# Side-chain chemistry of a nanobody against a DUF922 protein

The site on this DUF922 domain-containing protein from Alphaproteobacteria posed a mixed chemical problem. Nonpolar side chains lay among acidic and basic ones, so a binder had to cover greasy surface while accommodating the charges beside it. All structures and outcomes here were computed by a predictive model rather than measured, and real binding may differ.

Target sequence: MRLFAWTLAALLAVCVGVPGQASASVTVKEKTVHYRISGVTGVALLKAMDRRGPKHGFRTRAIAQTSYSPAWTIEWRETAKDCRVERVSGVVSVTYTFPQAADALSPGMNRRWRAFLAGVTKHERMHGKIATQMARAVEKSISRLKISNDPGCRKARRETKRRMAEIYADYERKQYRFDALEHREGGKVERLIDALVLAPGV

Starting nanobody: QVQLVESGGGLVQAGGSLRLSCAASGFTLRRKDTAWYRQAPGKEREWVAAIERYVGTTKYADSVKGRFTISRDNAKNTVYLQMNSLKPEDTAVYYCYVDSFDDYWGQGTQVTVSA

The two are predicted to dock like this:
């Protein structure tokens, strides 16, 4: 369902001391990629996704995937009294992976396939939204960071890593809870698959 | 409140047959890939047979092909393993496995094949 990695990048640039509030930003970059599947029926398309979908765990494949990677740049301001954040900026790269039907579908089958993809897309975009909220929570926490008596900003750098890890773990739990709700008996994922494979009149 | 309940194990002579059952509650087996695994004493758990969601395509480990048959009864929400031409090396605890968002395992049922 998800794969994430993060890279902590910290830059110390103390050129000219300008009094002021920390400046902060988060940029989200989204990318969509596809894997191709063959089949002209709902069941054939489901089997193809089960065979070709992105890997999830050791032996499991997902229908779709959201992966994200935050990257951070932090500028520190060190004084005799304290260390504080001068600037923090983050880029969250979000990649969505979706199935793409390779064969021409009948008009009826195409309507079912498009409805299925719309539901899958809505589900995966919620993973992207939660990842964006995670990055904004990190930015907010780090932009307020100030540590007294911290030569070389050593304590501040350590506290930054601790806060990031804690927020990442909290939002990983939120991602899991969202998936657990959607995958429950009678949940949205089950209904999407049923609508794809259990055509009316059969 | 998901449950998987295996039954049908026991003691049987070589060449005999047993039918294992795995009754599920809390979800619908038609919508899930289901499998049987087994674990002999001192060995790692090994895959035996699987049945795919919806269509019910079956797959078997080479060691049981032609002797074992996996099936699903959607009305009873139950998966079966028919085991024929049993051998002493089939002696193990047999586990029902359901591949869902969470992995589900039964508690297991003992199969013992005497020479």
């Amino acid at each position: 369902m998800r794969l994430f990695a993060w890279t902590l990048a910290a830059l110390l640039a103390v050129c000219v001391g300008v009094p002021g509030q920390a400046s902060a930003s988060v940029t989200v970059k989204e990318k969509t990629v596809h894997y191709r599947i063959s089949g002209v029926t709902g069941v054939a398309l489901l089997k193809a996704m089960d065979r070709r979908g992105p890997k999830h765990g050791f032996r499991t494949r997902a229908i779709a995937q959201t992966s994200y990677s935050p990257a951070w740049t932090i500028e520190w301001r060190e004084t005799a009294k304290d260390c504080r954040v001068e600037r923090v900026s983050g880029v969250v790269s979000v990649t969505y992976t979706f199935p793409q039907a390779a064969d021409a579908l009948s008009p009826g089958m195409n309507r079912r396939w498009r409805a299925f993809l719309a539901g899958v897309t809505k589900h995966e975009r919620m993973h992207g939204k939660i990842a964006t909220q995670m990055a904004r929570a990190v930015e907010k926490s780090i932009s307020r960071l100030k540590i007294s008596n911290d030569p070389g900003c050593r304590k501040a750098r350590r506290e930054t890593k601790r806060r990031m890890a804690e927020i990442y773990a909290d939002y990983e739990r939120k991602q899991y809870r969202f998936d657990a709700l959607e995958h429950r008996e009678g949940g949205k994922v089950e209904r999407l698959i049923d609508a794809l494979v259990l055509a009316p009149g059969v | 409140q998901v449950q998987l309940v295996e039954s049908g194990g026991g003691l049987v002579q070589a060449g005999g047959s047993l039918r294992l059952s795995c009754a599920a509650s809390g979800f619908t087996l038609r919508r899930k890939d289901t499998a049987w695994y087994r674990q002999a004493p001192g060995k790692e758990r090994e895959w035996v047979a699987a049945i795919e969601r919806y269509v019910g395509t079956t797959k078997y480990a080479d060691s049981v092909k032609g002797r074992f048959t996996i099936s699903r009864d959607n009305a009873k929400n139950t998966v079966y393993l028919q085991m024929n031409s049993l051998k002493p090396e089939d002696t193990a605890v047999y586990y029902c496995y359901v591949d869902s968002f969470d992995d589900y395992w039964g508690q297991g049922t003992q199969v013992t094949v005497s020479a």

Numbering is sequential along each chain and follows no antibody scheme. Initially, the binder's CDR1 loop met the target's acidic Glu185, Glu190 and Asp194, CDR2 covered a nonpolar patch around target Leu46 and Val197, and CDR3 lay against the target between Tyr176 and His183. Each variant was built on and compared with the best design so far, called the baseline.

## Phe101 to Val

Changing Phe101 to Val in CDR3 made the design rank far worse. The ring had rested against target Tyr176, Asp179, Ala180 and His183, a spread probably too wide for a short, branched side chain. The variant could not be placed reliably, and Phe101 stayed.

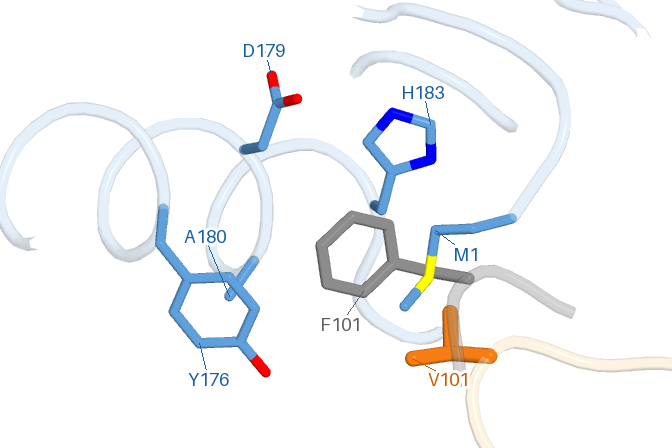
Phe101 to Val near target Tyr176, Asp179, Ala180 and His183, with the old side chain gray, the new one orange and target residues blue. The close-ups each come from a single predicted structure, whose polar contacts are dashed; only those that persist from model to model count as bonds in the text.

## Arg30 to Phe

Arg30 to Phe in CDR1 was predicted to strengthen binding. Arginine had only grazed target Leu198, whereas phenylalanine settled against it, plausibly because a nonpolar ring suits leucine better than a charged group does. This variant became the baseline.

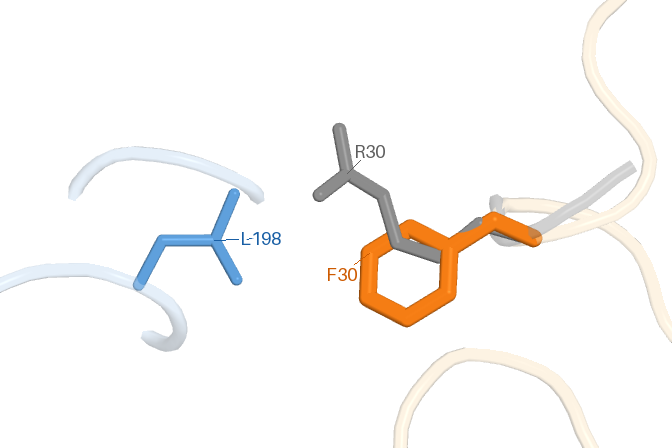
Arg30 to Phe beside target Leu198.

## Phe101 to Ser

With Phe101 to Ser, the design was predicted to bind far worse. In the baseline, Phe101 had kept its earlier partners and also met target Arg2, including through a backbone hydrogen bond. Small, polar serine presumably could not replace the ring's surface. No dependable pose emerged, and the baseline stood.

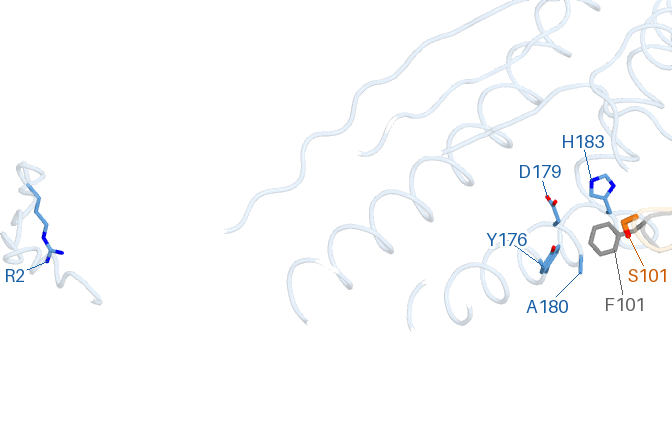
Phe101 to Ser among target Arg2, Tyr176 and His183.

## Tyr54 to Ile, Asp99 to Leu, Phe101 to Tyr

Tyr54 to Ile, Asp99 to Leu and Phe101 to Tyr together ranked far worse and were dropped. In CDR2, Tyr54 had covered target Leu46, Ile193, Val197 and Leu198 while hydrogen bonding to Asp194, a bond isoleucine's side chain cannot make. In CDR3, Asp99 had bonded to the backbone of target Met1. The new pose was uncertain, and no single substitution could be blamed.

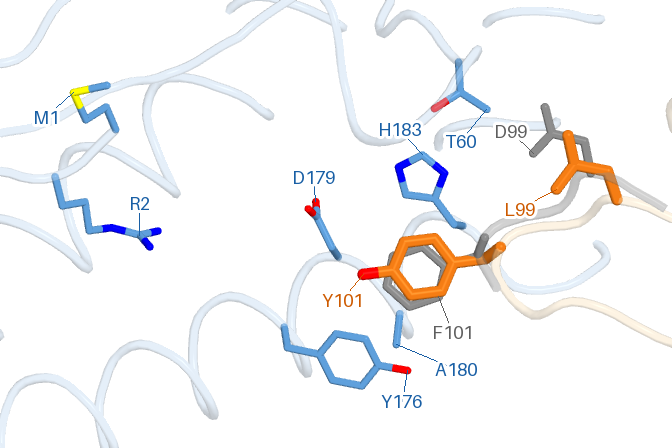
Phe101 to Tyr and Asp99 to Leu near target Met1, Arg2 and Tyr176.

## Arg53 to Thr, Tyr54 to Lys, Asp99 to Tyr

The variant combining Arg53 to Thr, Tyr54 to Lys and Asp99 to Tyr was far inferior by the score. Arg53 in CDR2 had lain along target Leu46 and formed a salt bridge with target Asp50. Threonine lacks that reach and charge, while lysine may have suited the nonpolar patch poorly. The binder's placement was unresolved, and nothing was kept.

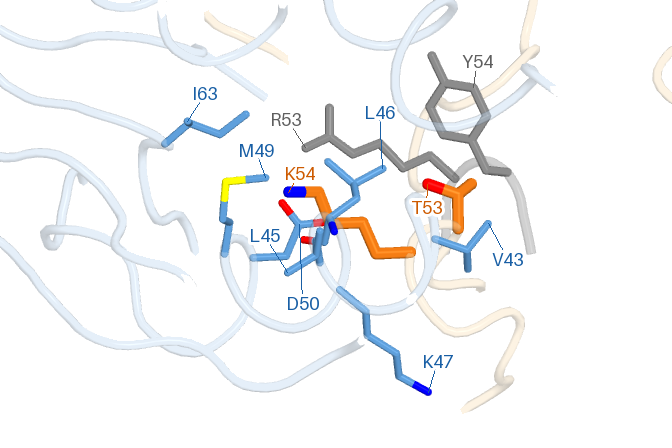
Tyr54 to Lys and Arg53 to Thr, overlaid on the earlier pose, near target Leu46, Lys47 and Asp50.

## Asp99 to Glu

Asp99 to Glu left the ranking about the same. The longer acid gave up the hydrogen bonds and packing with target Met1 and only brushed target Thr60, suggesting that those Met1 contacts were worth little. The baseline kept Asp99.

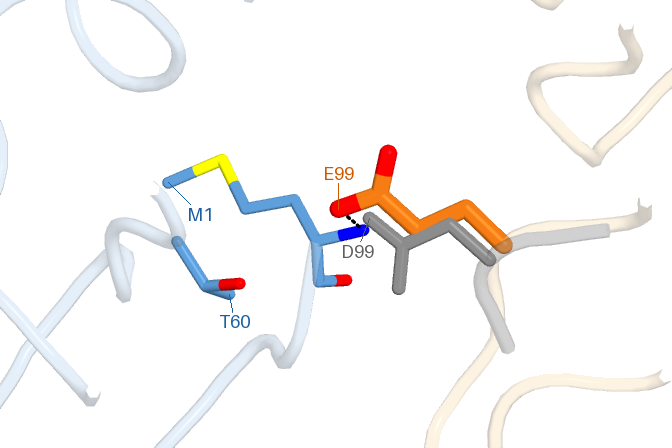
Asp99 to Glu with target Met1 and Thr60.

## Lys32 to Asp, Arg53 to Gln, Asp99 to Trp

Lys32 to Asp, Arg53 to Gln and Asp99 to Trp were predicted to weaken binding greatly and were discarded. Lys32 in CDR1 had no consistent target partner. Neutral glutamine could not preserve the salt bridge to target Asp50, and tryptophan added considerable bulk to CDR3, but without a trustworthy pose the cause remained open.

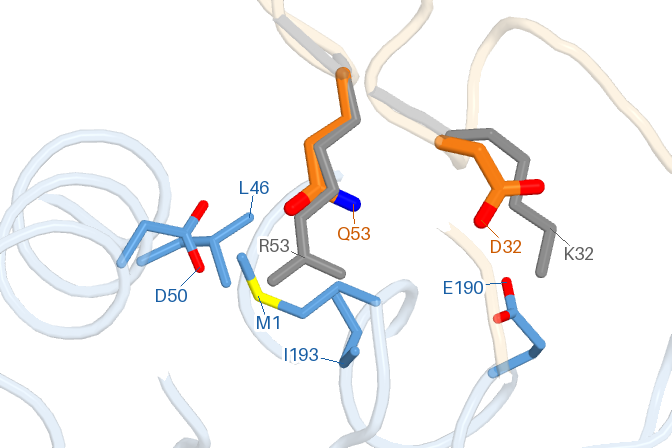
Arg53 to Gln and Lys32 to Asp, superimposed on the earlier pose, with target Leu46, Asp50 and Glu190.

## Val55 to Thr

Predicted binding was essentially unchanged by Val55 to Thr in CDR2. Valine had sat against target Val43, while the similarly shaped but more polar threonine made only glancing contact with target Val43 and Lys47. That small hydrophobic contact therefore seemed minor. Val55 remained.

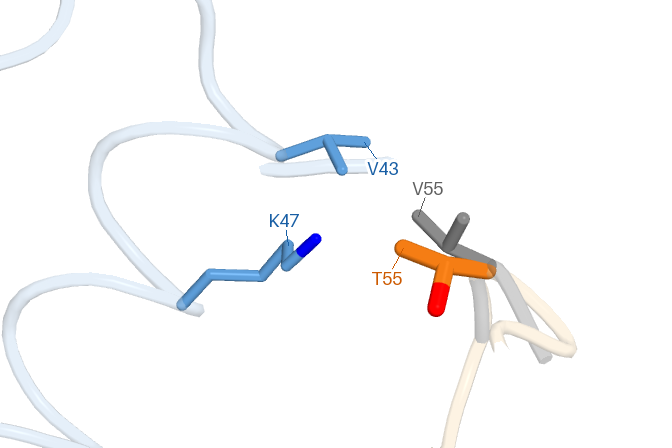
Val55 to Thr beside target Val43 and Lys47.

## Asp33 to Tyr, Tyr54 to Val, Phe101 to Ser

Combining Asp33 to Tyr, Tyr54 to Val and Phe101 to Ser gave a design that ranked far worse. It removed a CDR1 negative charge near target Asp50, but also the rings at binder positions 54 and 101, and it found no convincing pose. Phe101 to Ser had been very damaging alone, so the effect at position 33 could not be read. The baseline held.

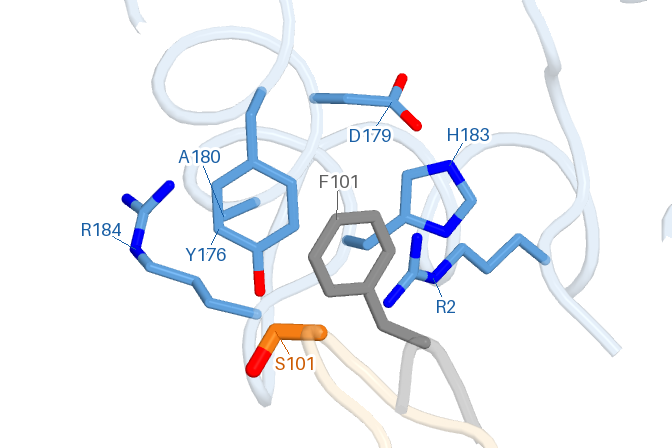
Phe101 to Ser near target Tyr176, His183 and Arg184.

## Phe30 to Asp, Arg53 to Tyr, Asp99 to Asn

A variant with Phe30 to Asp, Arg53 to Tyr and Asp99 to Asn was predicted to bind far worse and was set aside. An acid replaced the ring beside target Leu198, and target Asp50 lost its positive partner. Either could have contributed, though the modelled complex was too uncertain to tell.

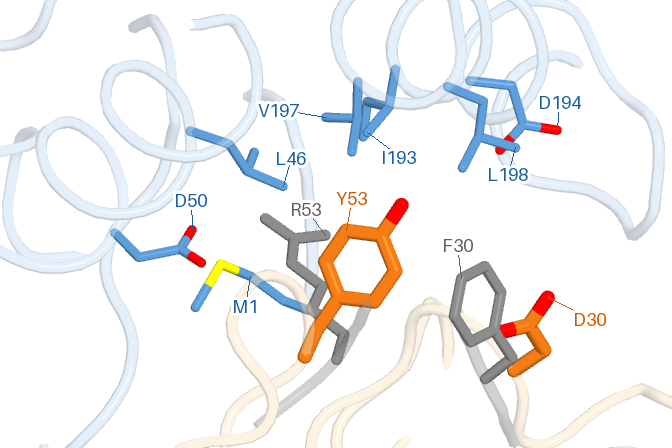
Arg53 to Tyr and Phe30 to Asp, placed on the earlier pose, with target Leu46, Asp50 and Leu198.

## Phe27 to Leu, Arg53 to Glu, Tyr54 to Ile

Phe27 to Leu, Arg53 to Glu and Tyr54 to Ile proved far inferior by the score and were not retained. Phe27 in CDR1 had only skimmed target Glu185. Likelier causes were a charge reversal facing target Asp50 and the loss of the binder's Tyr54 ring, although no reliable pose supported that inference.

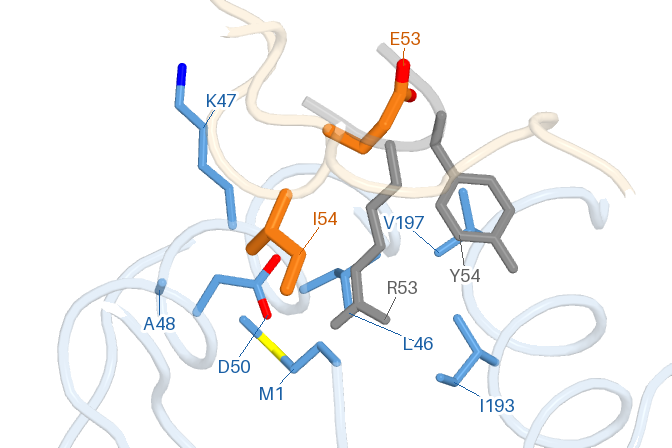
Tyr54 to Ile and Arg53 to Glu, overlaid on the earlier pose, near target Leu46, Asp50 and Val197.

## Glu52 to Asp, Tyr54 to Phe, Phe101 to Tyr

After Glu52 to Asp, Tyr54 to Phe and Phe101 to Tyr, the design ranked far worse. These conservative substitutions shortened a CDR2 acid that had lightly touched target Lys47, removed the hydroxyl suited to bonding target Asp194, and added a hydroxyl to the CDR3 ring. The pose became unreliable, suggesting that at least one position needed a precise fit. None was adopted.

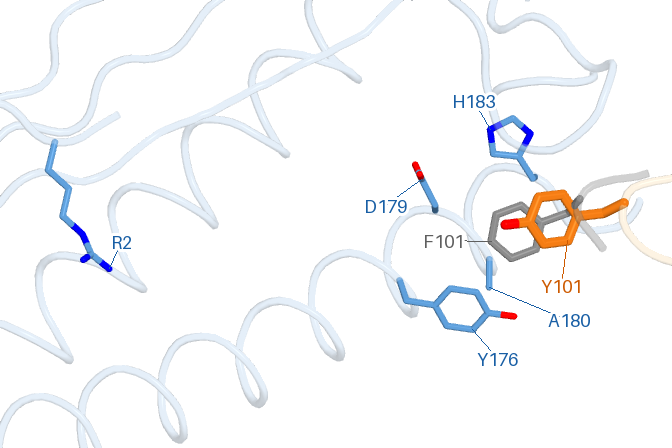
Phe101 to Tyr among target Arg2, Tyr176 and His183.

## Asp33 to Tyr, Tyr54 to Ile, Asp99 to Ser

Much weaker binding was predicted for Asp33 to Tyr, Tyr54 to Ile and Asp99 to Ser. Any relief of repulsion near target Asp50 may have been outweighed by tyrosine's bulk there, or by losing the packing and hydrogen bond of binder Tyr54. The complex had no well-defined arrangement, and the baseline was unchanged.

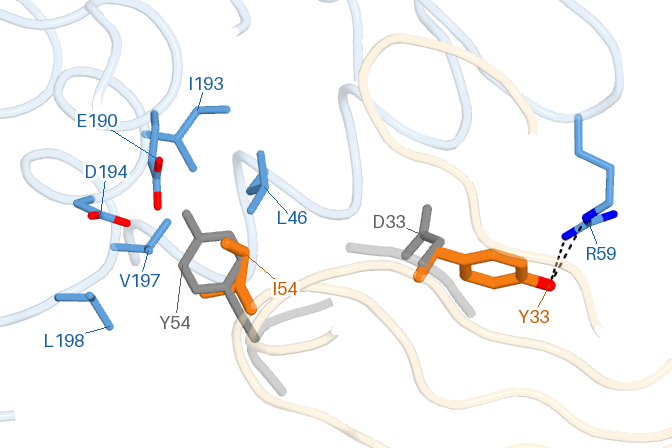
Tyr54 to Ile and Asp33 to Tyr with target Leu46, Arg59, Asp194 and Val197.

## Ser100 to Val, Phe101 to Val, Asp102 to Glu

The CDR3 substitutions Ser100 to Val, Phe101 to Val and Asp102 to Glu ranked far worse and were dropped. Binder position 100 lost its backbone hydrogen bond to target Met1. Val101 kept the backbone bond to target Arg2 and contact with His183, but no longer covered Tyr176, Asp179 or Ala180. Glu102 still bonded to target Tyr176 but lacked the salt bridge to Arg2. The reduced packing was consistent with the result for Phe101 to Val alone.

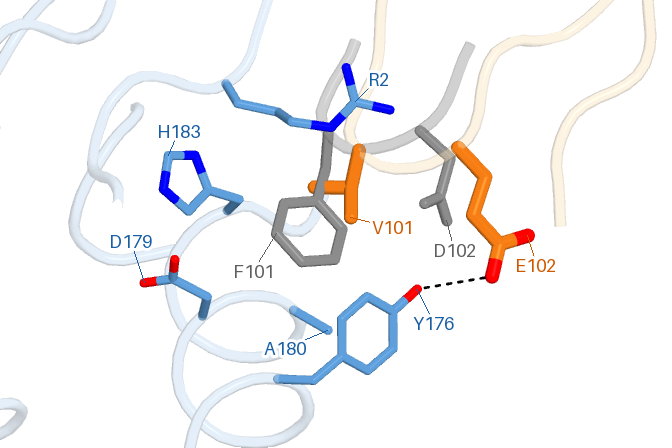
Phe101 to Val and Asp102 to Glu near target Arg2, Tyr176 and His183.

## Asp33 to Asn, Asp99 to Glu, Asp102 to Pro

Asp33 to Asn, Asp99 to Glu and Asp102 to Pro together ranked far better and became the baseline. Binder Asn33 hydrogen bonded to target Asp50, replacing a like-charge encounter with a neutral amide of similar size. Glu99 lay against target Thr60 instead of Met1. Pro102 gave up the bonds to target Arg2 and Tyr176 and made no lasting contact.

The pose also shifted. Binder Tyr37 and Tyr97 met target Phe58, and Tyr97 bonded to the backbone of target Arg59. Binder Phe101 left target Arg2, Tyr176 and Asp179 for His56, Thr60 and Ala62, retaining His183. Relieved repulsion and a proline-constrained CDR3 were plausible explanations, but neither was isolated, and Asp99 to Glu alone had been neutral.

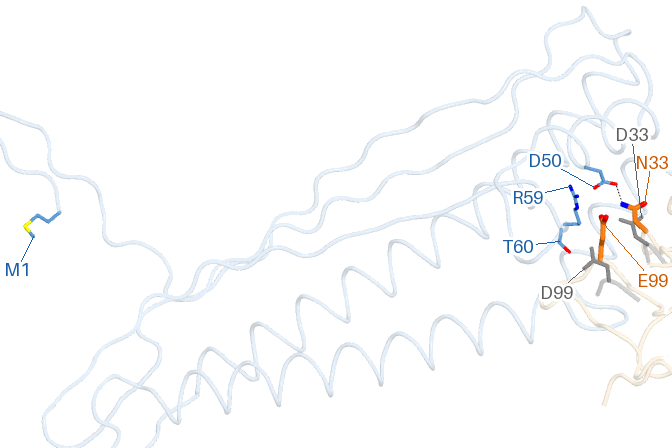
Asp99 to Glu and Asp33 to Asn with target Met1, Asp50, Arg59 and Thr60.

## Arg53 to Tyr, Val55 to Ile, Phe101 to His

Arg53 to Tyr, Val55 to Ile and Phe101 to His were predicted to weaken binding sharply and were not kept. Tyr53 touched target Leu3 and Leu46 but offered Asp50 a hydrogen bond in place of a salt bridge. Ile55 moved from target Val43 to Leu46 and Lys47, while His101 met target Ala180 and His183, losing His56, Thr60 and Ala62.

As the pose moved, binder Asn33 lost target Asp50 and binder Tyr37 lost target Phe58. Binder Glu52 exchanged its salt bridge to target Lys47 for a position near the like-charged Asp50. Poorer charge pairing and reduced loop contact probably both mattered.

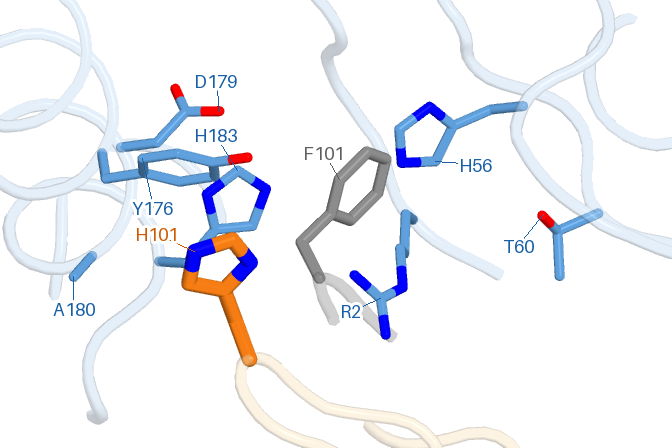
Phe101 to His with target His56, Thr60, Ala180 and His183.

## Arg30 to Phe, Asp33 to Asn, Asp99 to Glu and Asp102 to Pro combined

The best design carried these four substitutions. It ranked far better than the start, and its interface was predicted with confidence.

Final nanobody: QVQLVESGGGLVQAGGSLRLSCAASGFTLFRKNTAWYRQAPGKEREWVAAIERYVGTTKYADSVKGRFTISRDNAKNTVYLQMNSLKPEDTAVYYCYVESFPDYWGQGTQVTVSA

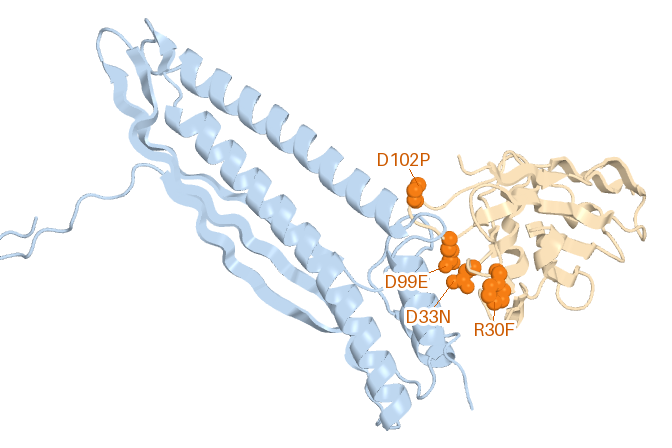
The whole final complex, with the target pale blue, the binder pale orange and side chains that differ from the start as orange spheres.

## What the target wants from a binder

The predictions favored phenylalanine at binder position 101, where valine and serine each ranked far worse alone. They also appeared to favor Tyr54, which covered the target's nonpolar patch while bonding to Asp194, and Arg53, which paired with target Asp50. Every replacement of these two fared badly, though always alongside other substitutions. Phenylalanine helped at binder position 30, although its contact with target Leu198 was not evident in the final interface.

Charges were well matched in the favored design: neutral Asn33 faced target Asp50, Glu52 paired with target Lys47, and Arg31, never varied, bridged target Glu190 and Asp194. Binder Tyr97 and the framework's Tyr37 and Trp105 gathered around target Phe58, while CDR3 hydrogen bonded to that loop's backbone. Binder positions 55 and 99 tolerated conservative substitutions, and contacts with the target's N-terminus seemed dispensable.

The predictions thus favored aromatic side chains at binder positions 54 and 101, a long positive one at 53 and a small neutral hydrogen-bond donor at 33. They argued against shrinking those rings, giving up the salt bridge to target Asp50, or placing an acid beside it.